Target, a DUF4926 domain-containing protein from Chroococcales: MNKPELFDVIELLTDIPEFSLRKGEQGAIIDNYEDGVCSIEFTNKKGETTANCSIPQDKFTVVWSSKTEQWLTPIVPR

Starting design, a 68-residue minibinder: QSKDELLARAREIIKEMRDNPGEDNSELIEEFYEIADELEEYAEEEPEIAQYIWALILDVAARKAQQQ

This is the structural model for those sequences.
């Protein structure tokens, strides 16, 4: 089980309607909080922020380890 | 520039940002996104390159957000 670290890429396990986020969207961790919530940055390919919000760890999974530079799940076509 | 040269520079930028987290990396971030845009041409035919570039785009986005 991979502990979320700064700059890891996560994938949403559920929609987050208040921010117009959908299950399967990926973002990067910008902060870890003690209560198991992470601040996540979502962006488009041009580097423009599409959402920046705090998301509990049970609503996402880590799919890329920034430290090892390795995908932790099968490659997802984009 | 060649694909290999673009990738090498992108990795160099990310390494410099990792090594200097308290610095103003705005110019490096701008250069990174220009490189990522150029790499899209190569990524269309190489899924592993596309996935790698996307992970780097997110890494840079997170670092940009921390500077704000």
């Amino acid at each position: 089980m991979n502990k979320p670290e700064l700059f890891d890429v996560i994938e949403l396990l559920t929609d987050i309607p208040e921010f117009s986020l959908r299950k399967g969207e990926q973002g990067a961790i910008i902060d870890n909080y003690e209560d198991g919530v992470c601040s996540i940055e979502f962006t488009n390919k041009k580097g423009e922020t599409t959402a920046n919000c705090s998301i509990p760890q049970d609503k996402f999974t880590v799919v890329w380890s920034s430290k090892t530079e390795q995908w932790l799940t099968p490659i997802v076509p984009r | 520039q060649s694909k290999d040269e673009l990738l090498a520079r992108a990795r160099e930028i990310i390494k410099e940002m990792r090594d200097n987290p308290g610095e103003d990396n705005s110019e490096l971030i701008e250069e990174f996104y220009e490189i990522a845009d150029e790499l899209e041409e190569y990524a269309e035919e190489e899924p592993e390159i596309a996935q790698y570039i996307w992970a780097l785009i997110l890494d840079v986005a997170a670092r940009k957000a921390q500077q704000q």

The site spans several target strands and adjoining loops. It offers hydrophobic side chains (Phe7, Val9, Ala28, Ile30, Trp64, Trp71) among polar and charged ones (Gln26, Asp31, Thr43, Lys45, Ser66, Glu69). The binder lays helix 3 across this surface, while helices 1 and 2 add salt bridges.

All structures and binding effects described here are computed, and none has been measured. Each design mutates the best binder so far, called the reference.

## Design 1: position 58

Q: What does Leu58→Ser in helix 3 do?

A: It is predicted to weaken binding greatly. Leu58 rests against target Val9, Gln26 and Gly27, and with serine the binder cannot be placed reliably. A small polar side chain probably leaves this patch uncovered. Leucine stays.

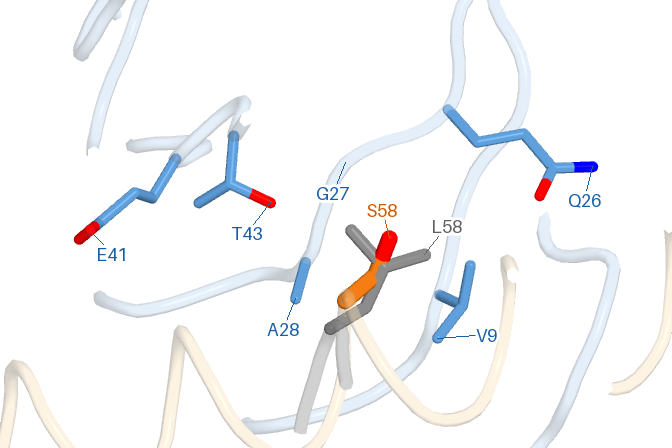
Leu58→Ser, with the old side chain in gray, the new one in orange, and target residues including Val9, Gln26 and Gly27 in blue. Each close-up shows one of several predicted models, with close polar atoms joined by dashes; the description keeps to bonds found in a majority of the models.

## Design 2: position 18

Q: How does Arg18→Gln in helix 1 fare?

A: The mutant is expected to be a weaker binder. Arg18 forms a salt bridge with target Glu69, whereas the shorter, neutral glutamine makes no lasting contact. Losing the charge pair is the likely cost, and the reference keeps arginine.

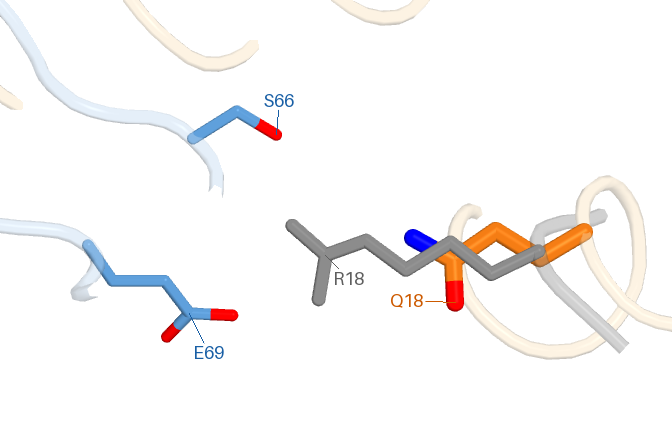
Arg18→Gln with target Ser66 and Glu69.

## Design 3: position 61

Q: What follows from Ala61→Val in helix 3?

A: This mutation is predicted to impair binding and is dropped. Alanine touches target Thr43, and valine also reaches target Glu41 and Gly47. However, binder Ile57 loses target Lys45, and binder Ala62 loses target Ala28. The extra bulk may shift the helix, so touching more residues need not mean fitting better.

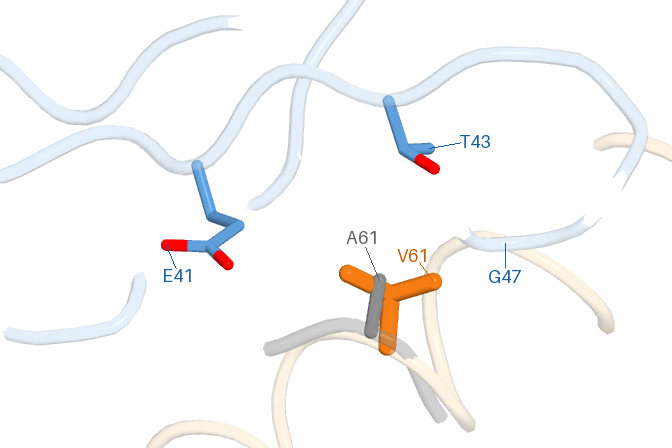
Ala61→Val with target Glu41, Thr43 and Gly47.

## Design 4: positions 25, 51 and 59

Q: What happens with Asn25→Ile in a loop, plus Gln51→Glu and Asp59→Asn in helix 3?

A: Predicted binding is about the same, and none of the three is kept. Position 25 has no stable contact either way, and Glu51 lies against target Trp71 as glutamine does. Asn59 preserves the hydrogen bond to target Ser66, adds one to the backbone of target Phe7 and touches target Trp64. Meanwhile, binder Lys64 loses its hydrogen bond to the backbone of target Gly47, so gains and losses may cancel.

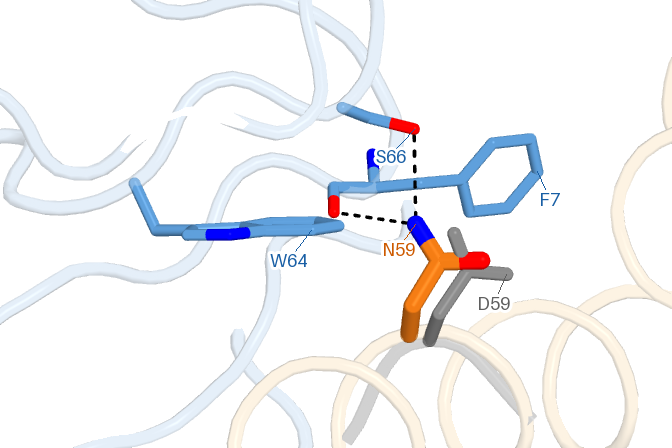
Asp59→Asn with target Phe7, Trp64 and Ser66.

## Design 5: position 63

Q: What is the effect of Arg63→Phe in helix 3?

A: It is predicted to weaken binding, so arginine stays. Arg63 leans on target Phe7, which phenylalanine only grazes. The binder also loses the salt bridge from Arg18 to target Glu69 and the hydrogen bond from Asp59 to target Ser66. Aromatic rings can pack well together, but a rigid ring here apparently cannot lie where flexible arginine does.

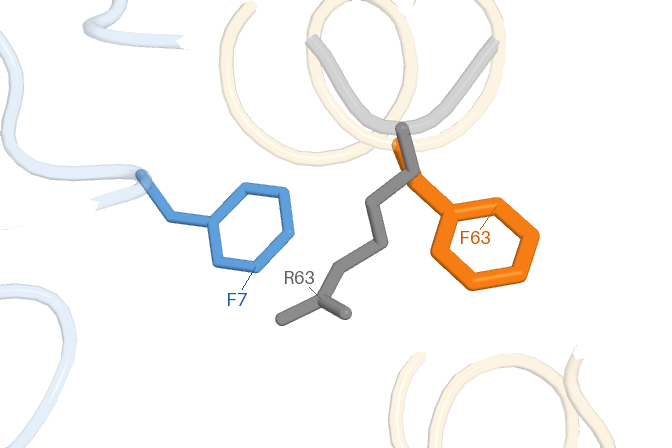
Arg63→Phe with target Phe7.

## Design 6: position 54

Q: How does the binder respond to Trp54→Glu in helix 3?

A: It is expected to become a much weaker binder, and the mutation is discarded. Trp54 hydrogen-bonds to target Gln26 and covers target Thr43 and Lys45, while glutamate merely brushes that glutamine. A negative charge near a lysine seems a poor substitute for the broad indole ring and its hydrogen-bond donor.

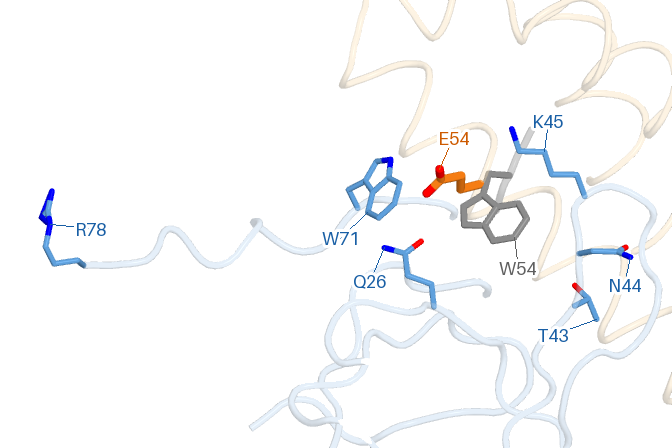
Trp54→Glu with target residues including Gln26, Thr43 and Lys45.

## Design 7: position 59

Q: What does Asp59→Leu in helix 3 do?

A: This change is predicted to impair binding severely and is not kept. Leucine touches target Trp64 and Ser66 but cannot reproduce aspartate's hydrogen bond to the serine. Farther along the helix, binder Ala62, Lys64 and Ala65 lose contacts too. Since asparagine is tolerated in design 4, the position probably needs polarity more than charge.

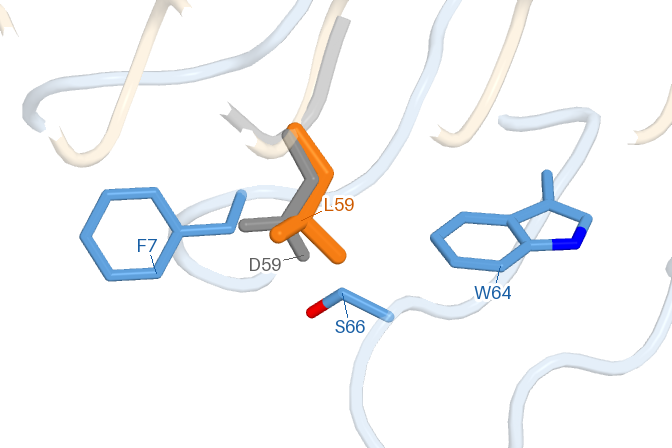
Asp59→Leu with target Phe7, Trp64 and Ser66.

## Design 8: positions 14, 55 and 59

Q: What happens with Ile14→Val in helix 1, plus Ala55→Pro and Asp59→Ser in helix 3?

A: Together they are predicted to strengthen binding, and this design becomes the reference. Val14 just reaches target Glu69, where isoleucine has no stable contact. Pro55, like alanine, sits against target Trp64 and Trp71. Ser59 trades the hydrogen bond to target Ser66 for one to the backbone of target Phe7, and touches target Trp64.

Nearby, binder Gln51 gains a backbone hydrogen bond with target Trp71, and binder Leu56 replaces Tyr52 against target Trp64, although binder Lys64 and Ala65 lose contacts. Proline often disrupts helices, but its ring may suit the two tryptophans, and compact serine may allow a closer fit. No mutation is tested alone, so none can take the credit.

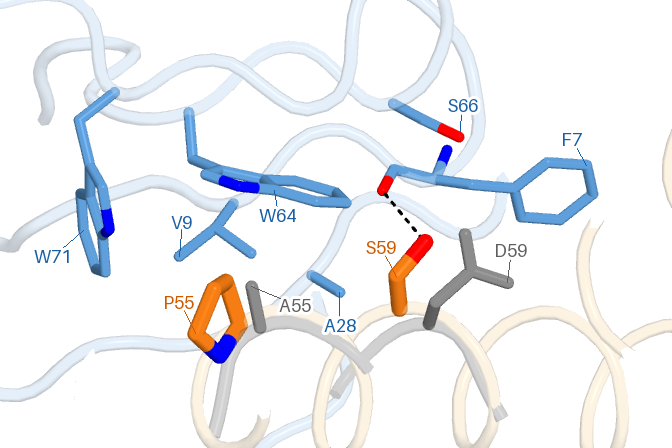
Ala55→Pro and Asp59→Ser with target residues including Phe7, Trp64, Ser66 and Trp71.

## Design 9: position 4

Q: How does Asp4→Glu in helix 1 fare?

A: Binding is expected to be essentially unchanged, and aspartate stays. Neither side chain engages the target, and the charge is conserved. Binder Gln51 loses its packing against target Trp71 at no evident cost.

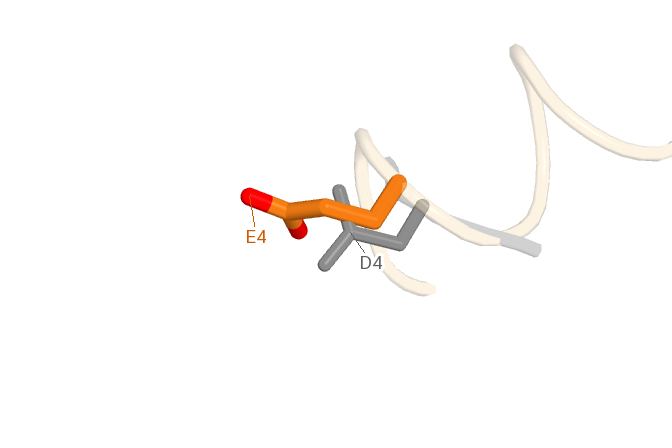
Asp4→Glu, with no target residue near enough to draw.

## Design 10: position 57

Q: What follows from Ile57→Asn in helix 3?

A: The result is expected to be a weaker binder, so isoleucine remains. Ile57 lies against target Lys45, while asparagine finds no stable partner. Binder Trp54 and Glu40 also lose that lysine, and binder Tyr33 loses target Lys46. Lysine has a long hydrocarbon stem, and isoleucine may hold it in place for the neighbouring contacts.

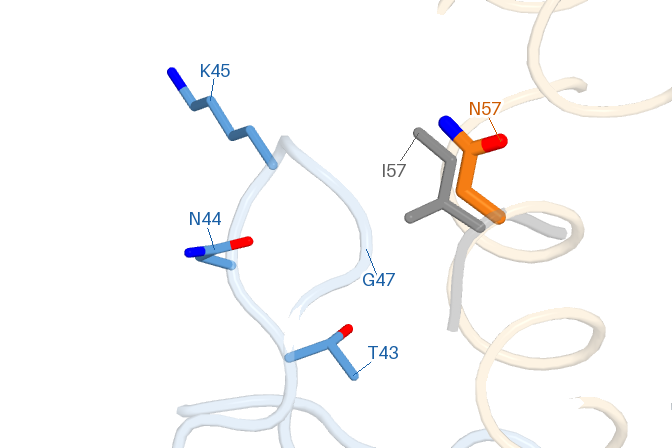
Ile57→Asn with target Thr43, Asn44, Lys45 and Gly47.

## Design 11: positions 51, 56 and 66

Q: What do Gln51→Met, Leu56→Met and Gln66→His in helix 3 do together?

A: They are predicted to leave binding much as it is, and the reference stands. Met51 preserves the contacts with target Trp71, and Met56 the packing against target Trp64. His66 keeps glutamine's contact with target Phe7 and its hydrogen bond to the backbone of target Ile30, while binder Ala62 takes over the packing against that isoleucine. The replacements appear to do similar jobs, though opposing effects could be hidden.

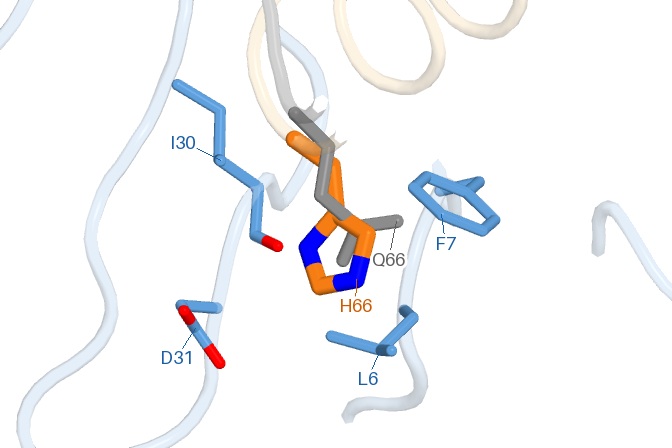
Gln66→His with target Leu6, Phe7, Ile30 and Asp31.

## Design 12: position 14

Q: What is the effect of Val14→Lys in helix 1?

A: It is predicted to impair binding, and valine stays. Valine only skims target Glu69, whereas lysine rests against it and forms a salt bridge. Binder Gln51 loses packing against target Trp71, but that loss appears harmless in design 9. The contacts do not explain this result.

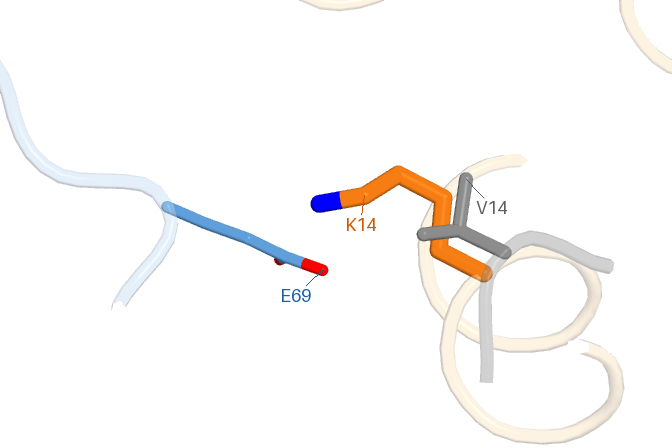
Val14→Lys with target Glu69.

## Design 13: position 62

Q: How does the binder respond to Ala62→Ile in helix 3?

A: A far weaker binder is expected, and the mutation is rejected. Alanine's methyl group nestles against target Phe7 and Ala28, and with isoleucine no dependable bound arrangement emerges. There is probably too little room for a large branched side chain.

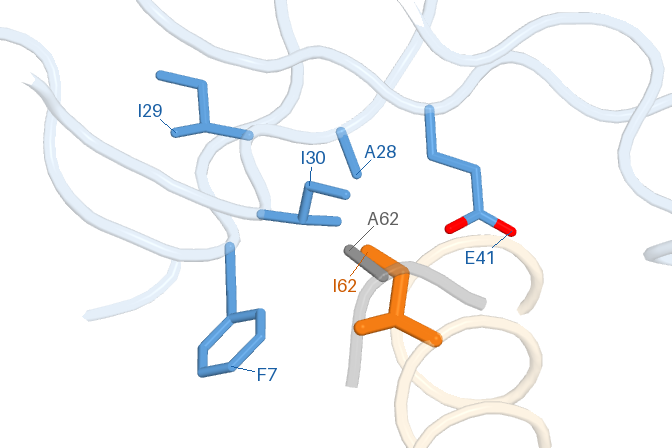
Ala62→Ile with target residues including Phe7, Ala28 and Ile30.

## Design 14: position 51

Q: What does Gln51→Ile in helix 3 do?

A: It makes no clear difference to predicted binding, so glutamine remains. Both residues lie against target Trp71 and make a backbone hydrogen bond with it. That bond needs no particular side chain, and glutamate and methionine also manage the packing, which suggests a permissive position.

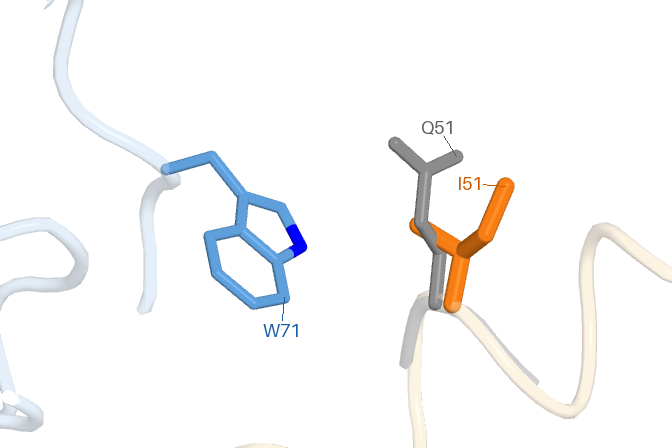
Gln51→Ile with target Trp71.

## Design 15: position 63

Q: How does Arg63→Thr in helix 3 fare?

A: It is predicted to weaken binding sharply and is dropped. In the current reference, Arg63 lies against target Phe7 and hydrogen-bonds to target Ser66. Threonine loses the bond and hardly reaches the ring, and binder Tyr33 and Glu40 lose their hold on the target's Lys45–Gly47 loop. Taken with design 5, this suggests that arginine's reach and flexibility matter.

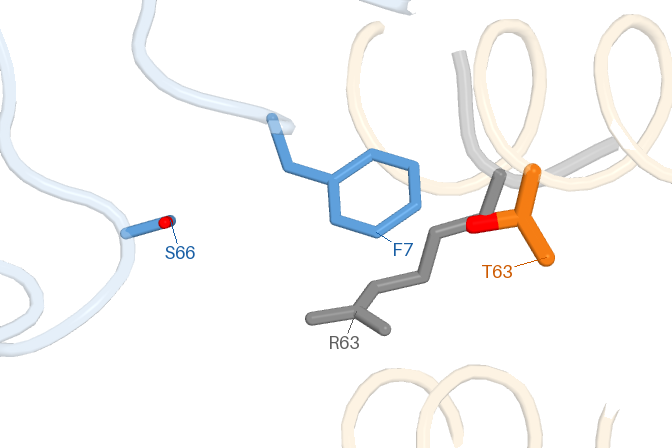
Arg63→Thr with target Phe7 and Ser66.

## Design 16: position 66

Q: What follows from Gln66→Met in helix 3?

A: Binding is predicted to stay about level, and the reference is unchanged. Methionine keeps the contact with target Phe7 and adds target Leu6, but gives up both the packing against target Ile30 and the hydrogen bond to its backbone. The new hydrophobic contact may offset those losses.

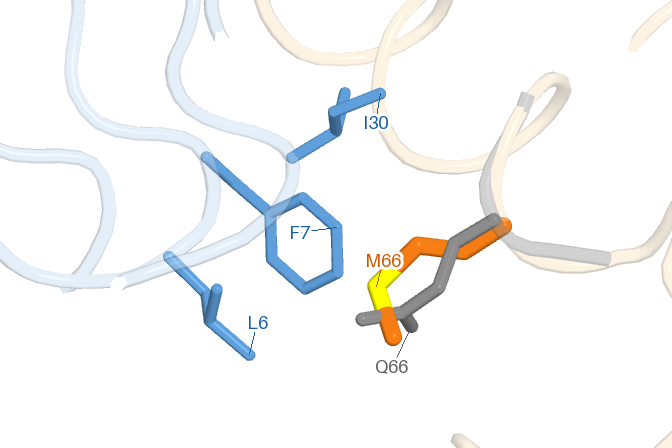
Gln66→Met with target Leu6, Phe7 and Ile30.

## Design 17: position 66

Q: What is the effect of Gln66→His alone in helix 3?

A: It is predicted to improve binding, and this design becomes the reference. Histidine retains the contact with target Phe7 and the hydrogen bond to the backbone of target Ile30, and adds a hydrogen bond to target Asp31. Packing against target Ile30 passes to binder Ala62, while binder Ala61 leaves target Thr43.

Histidine's two ring nitrogens let it serve more than one partner, and the added bond plausibly explains the gain. That bond is absent in design 11, where the same mutation comes with two methionines and brings no predicted benefit.

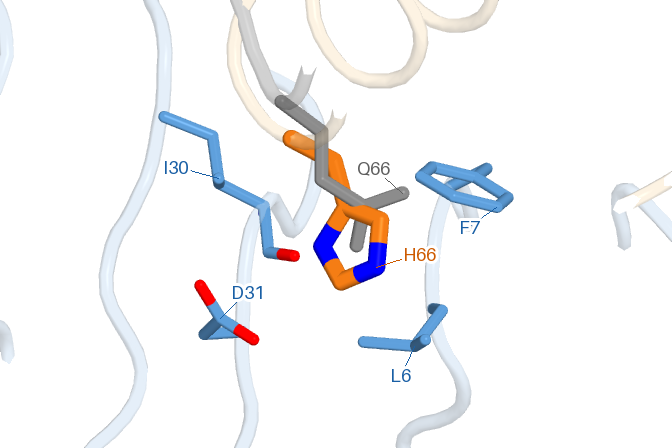
Gln66→His with target Leu6, Phe7, Ile30 and Asp31.

## The resulting binder

Best design overall: QSKDELLARAREIVKEMRDNPGEDNSELIEEFYEIADELEEYAEEEPEIAQYIWPLILSVAARKAHQQ

It carries Ile14→Val, Ala55→Pro, Asp59→Ser and Gln66→His. It is expected to be a much stronger binder than the starting design, and its interface is modelled with confidence.

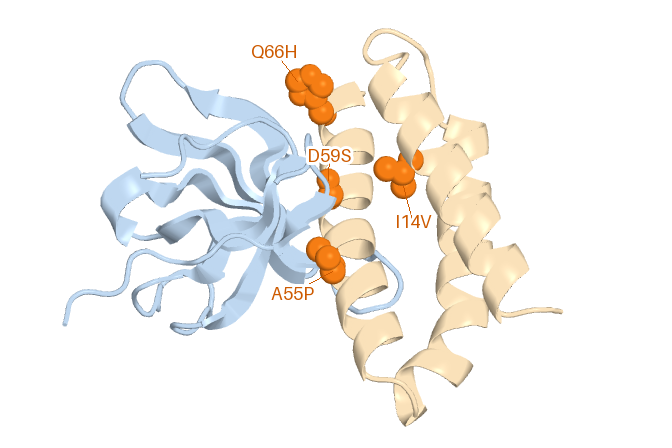
The final complex, with the target in pale blue, the binder in pale orange and the side chains that differ from the start as orange spheres.

## What this target wants

The predictions favor an interface carried by binder helix 3, with large hydrophobic side chains at its core: Trp54 against target Gln26 and Lys45, Ile57 against the same lysine, and Leu58 over target Val9, Gln26 and Gly27. Beside them, they favor small alanines at binder positions 61 and 62. Long arginines are preferred at binder position 63, against target Phe7, and at 18, paired with target Glu69.

Binder position 59 appears to need a compact hydrogen-bonding residue. Serine there is favored as a set with Val14 and with Pro55, which faces the target's two tryptophans. At binder position 66, histidine does best when it reaches both the Ile30 backbone and Asp31 of the target. Binder positions 4 and 51 tolerate the changes tried.

The predictions argue against small or polar replacements at binder positions 54, 57 and 58, branched bulk at 61 and 62, a hydrophobic residue at 59, and giving up Arg18 or Arg63. They also disfavor lysine at 14, even though it adds a salt bridge.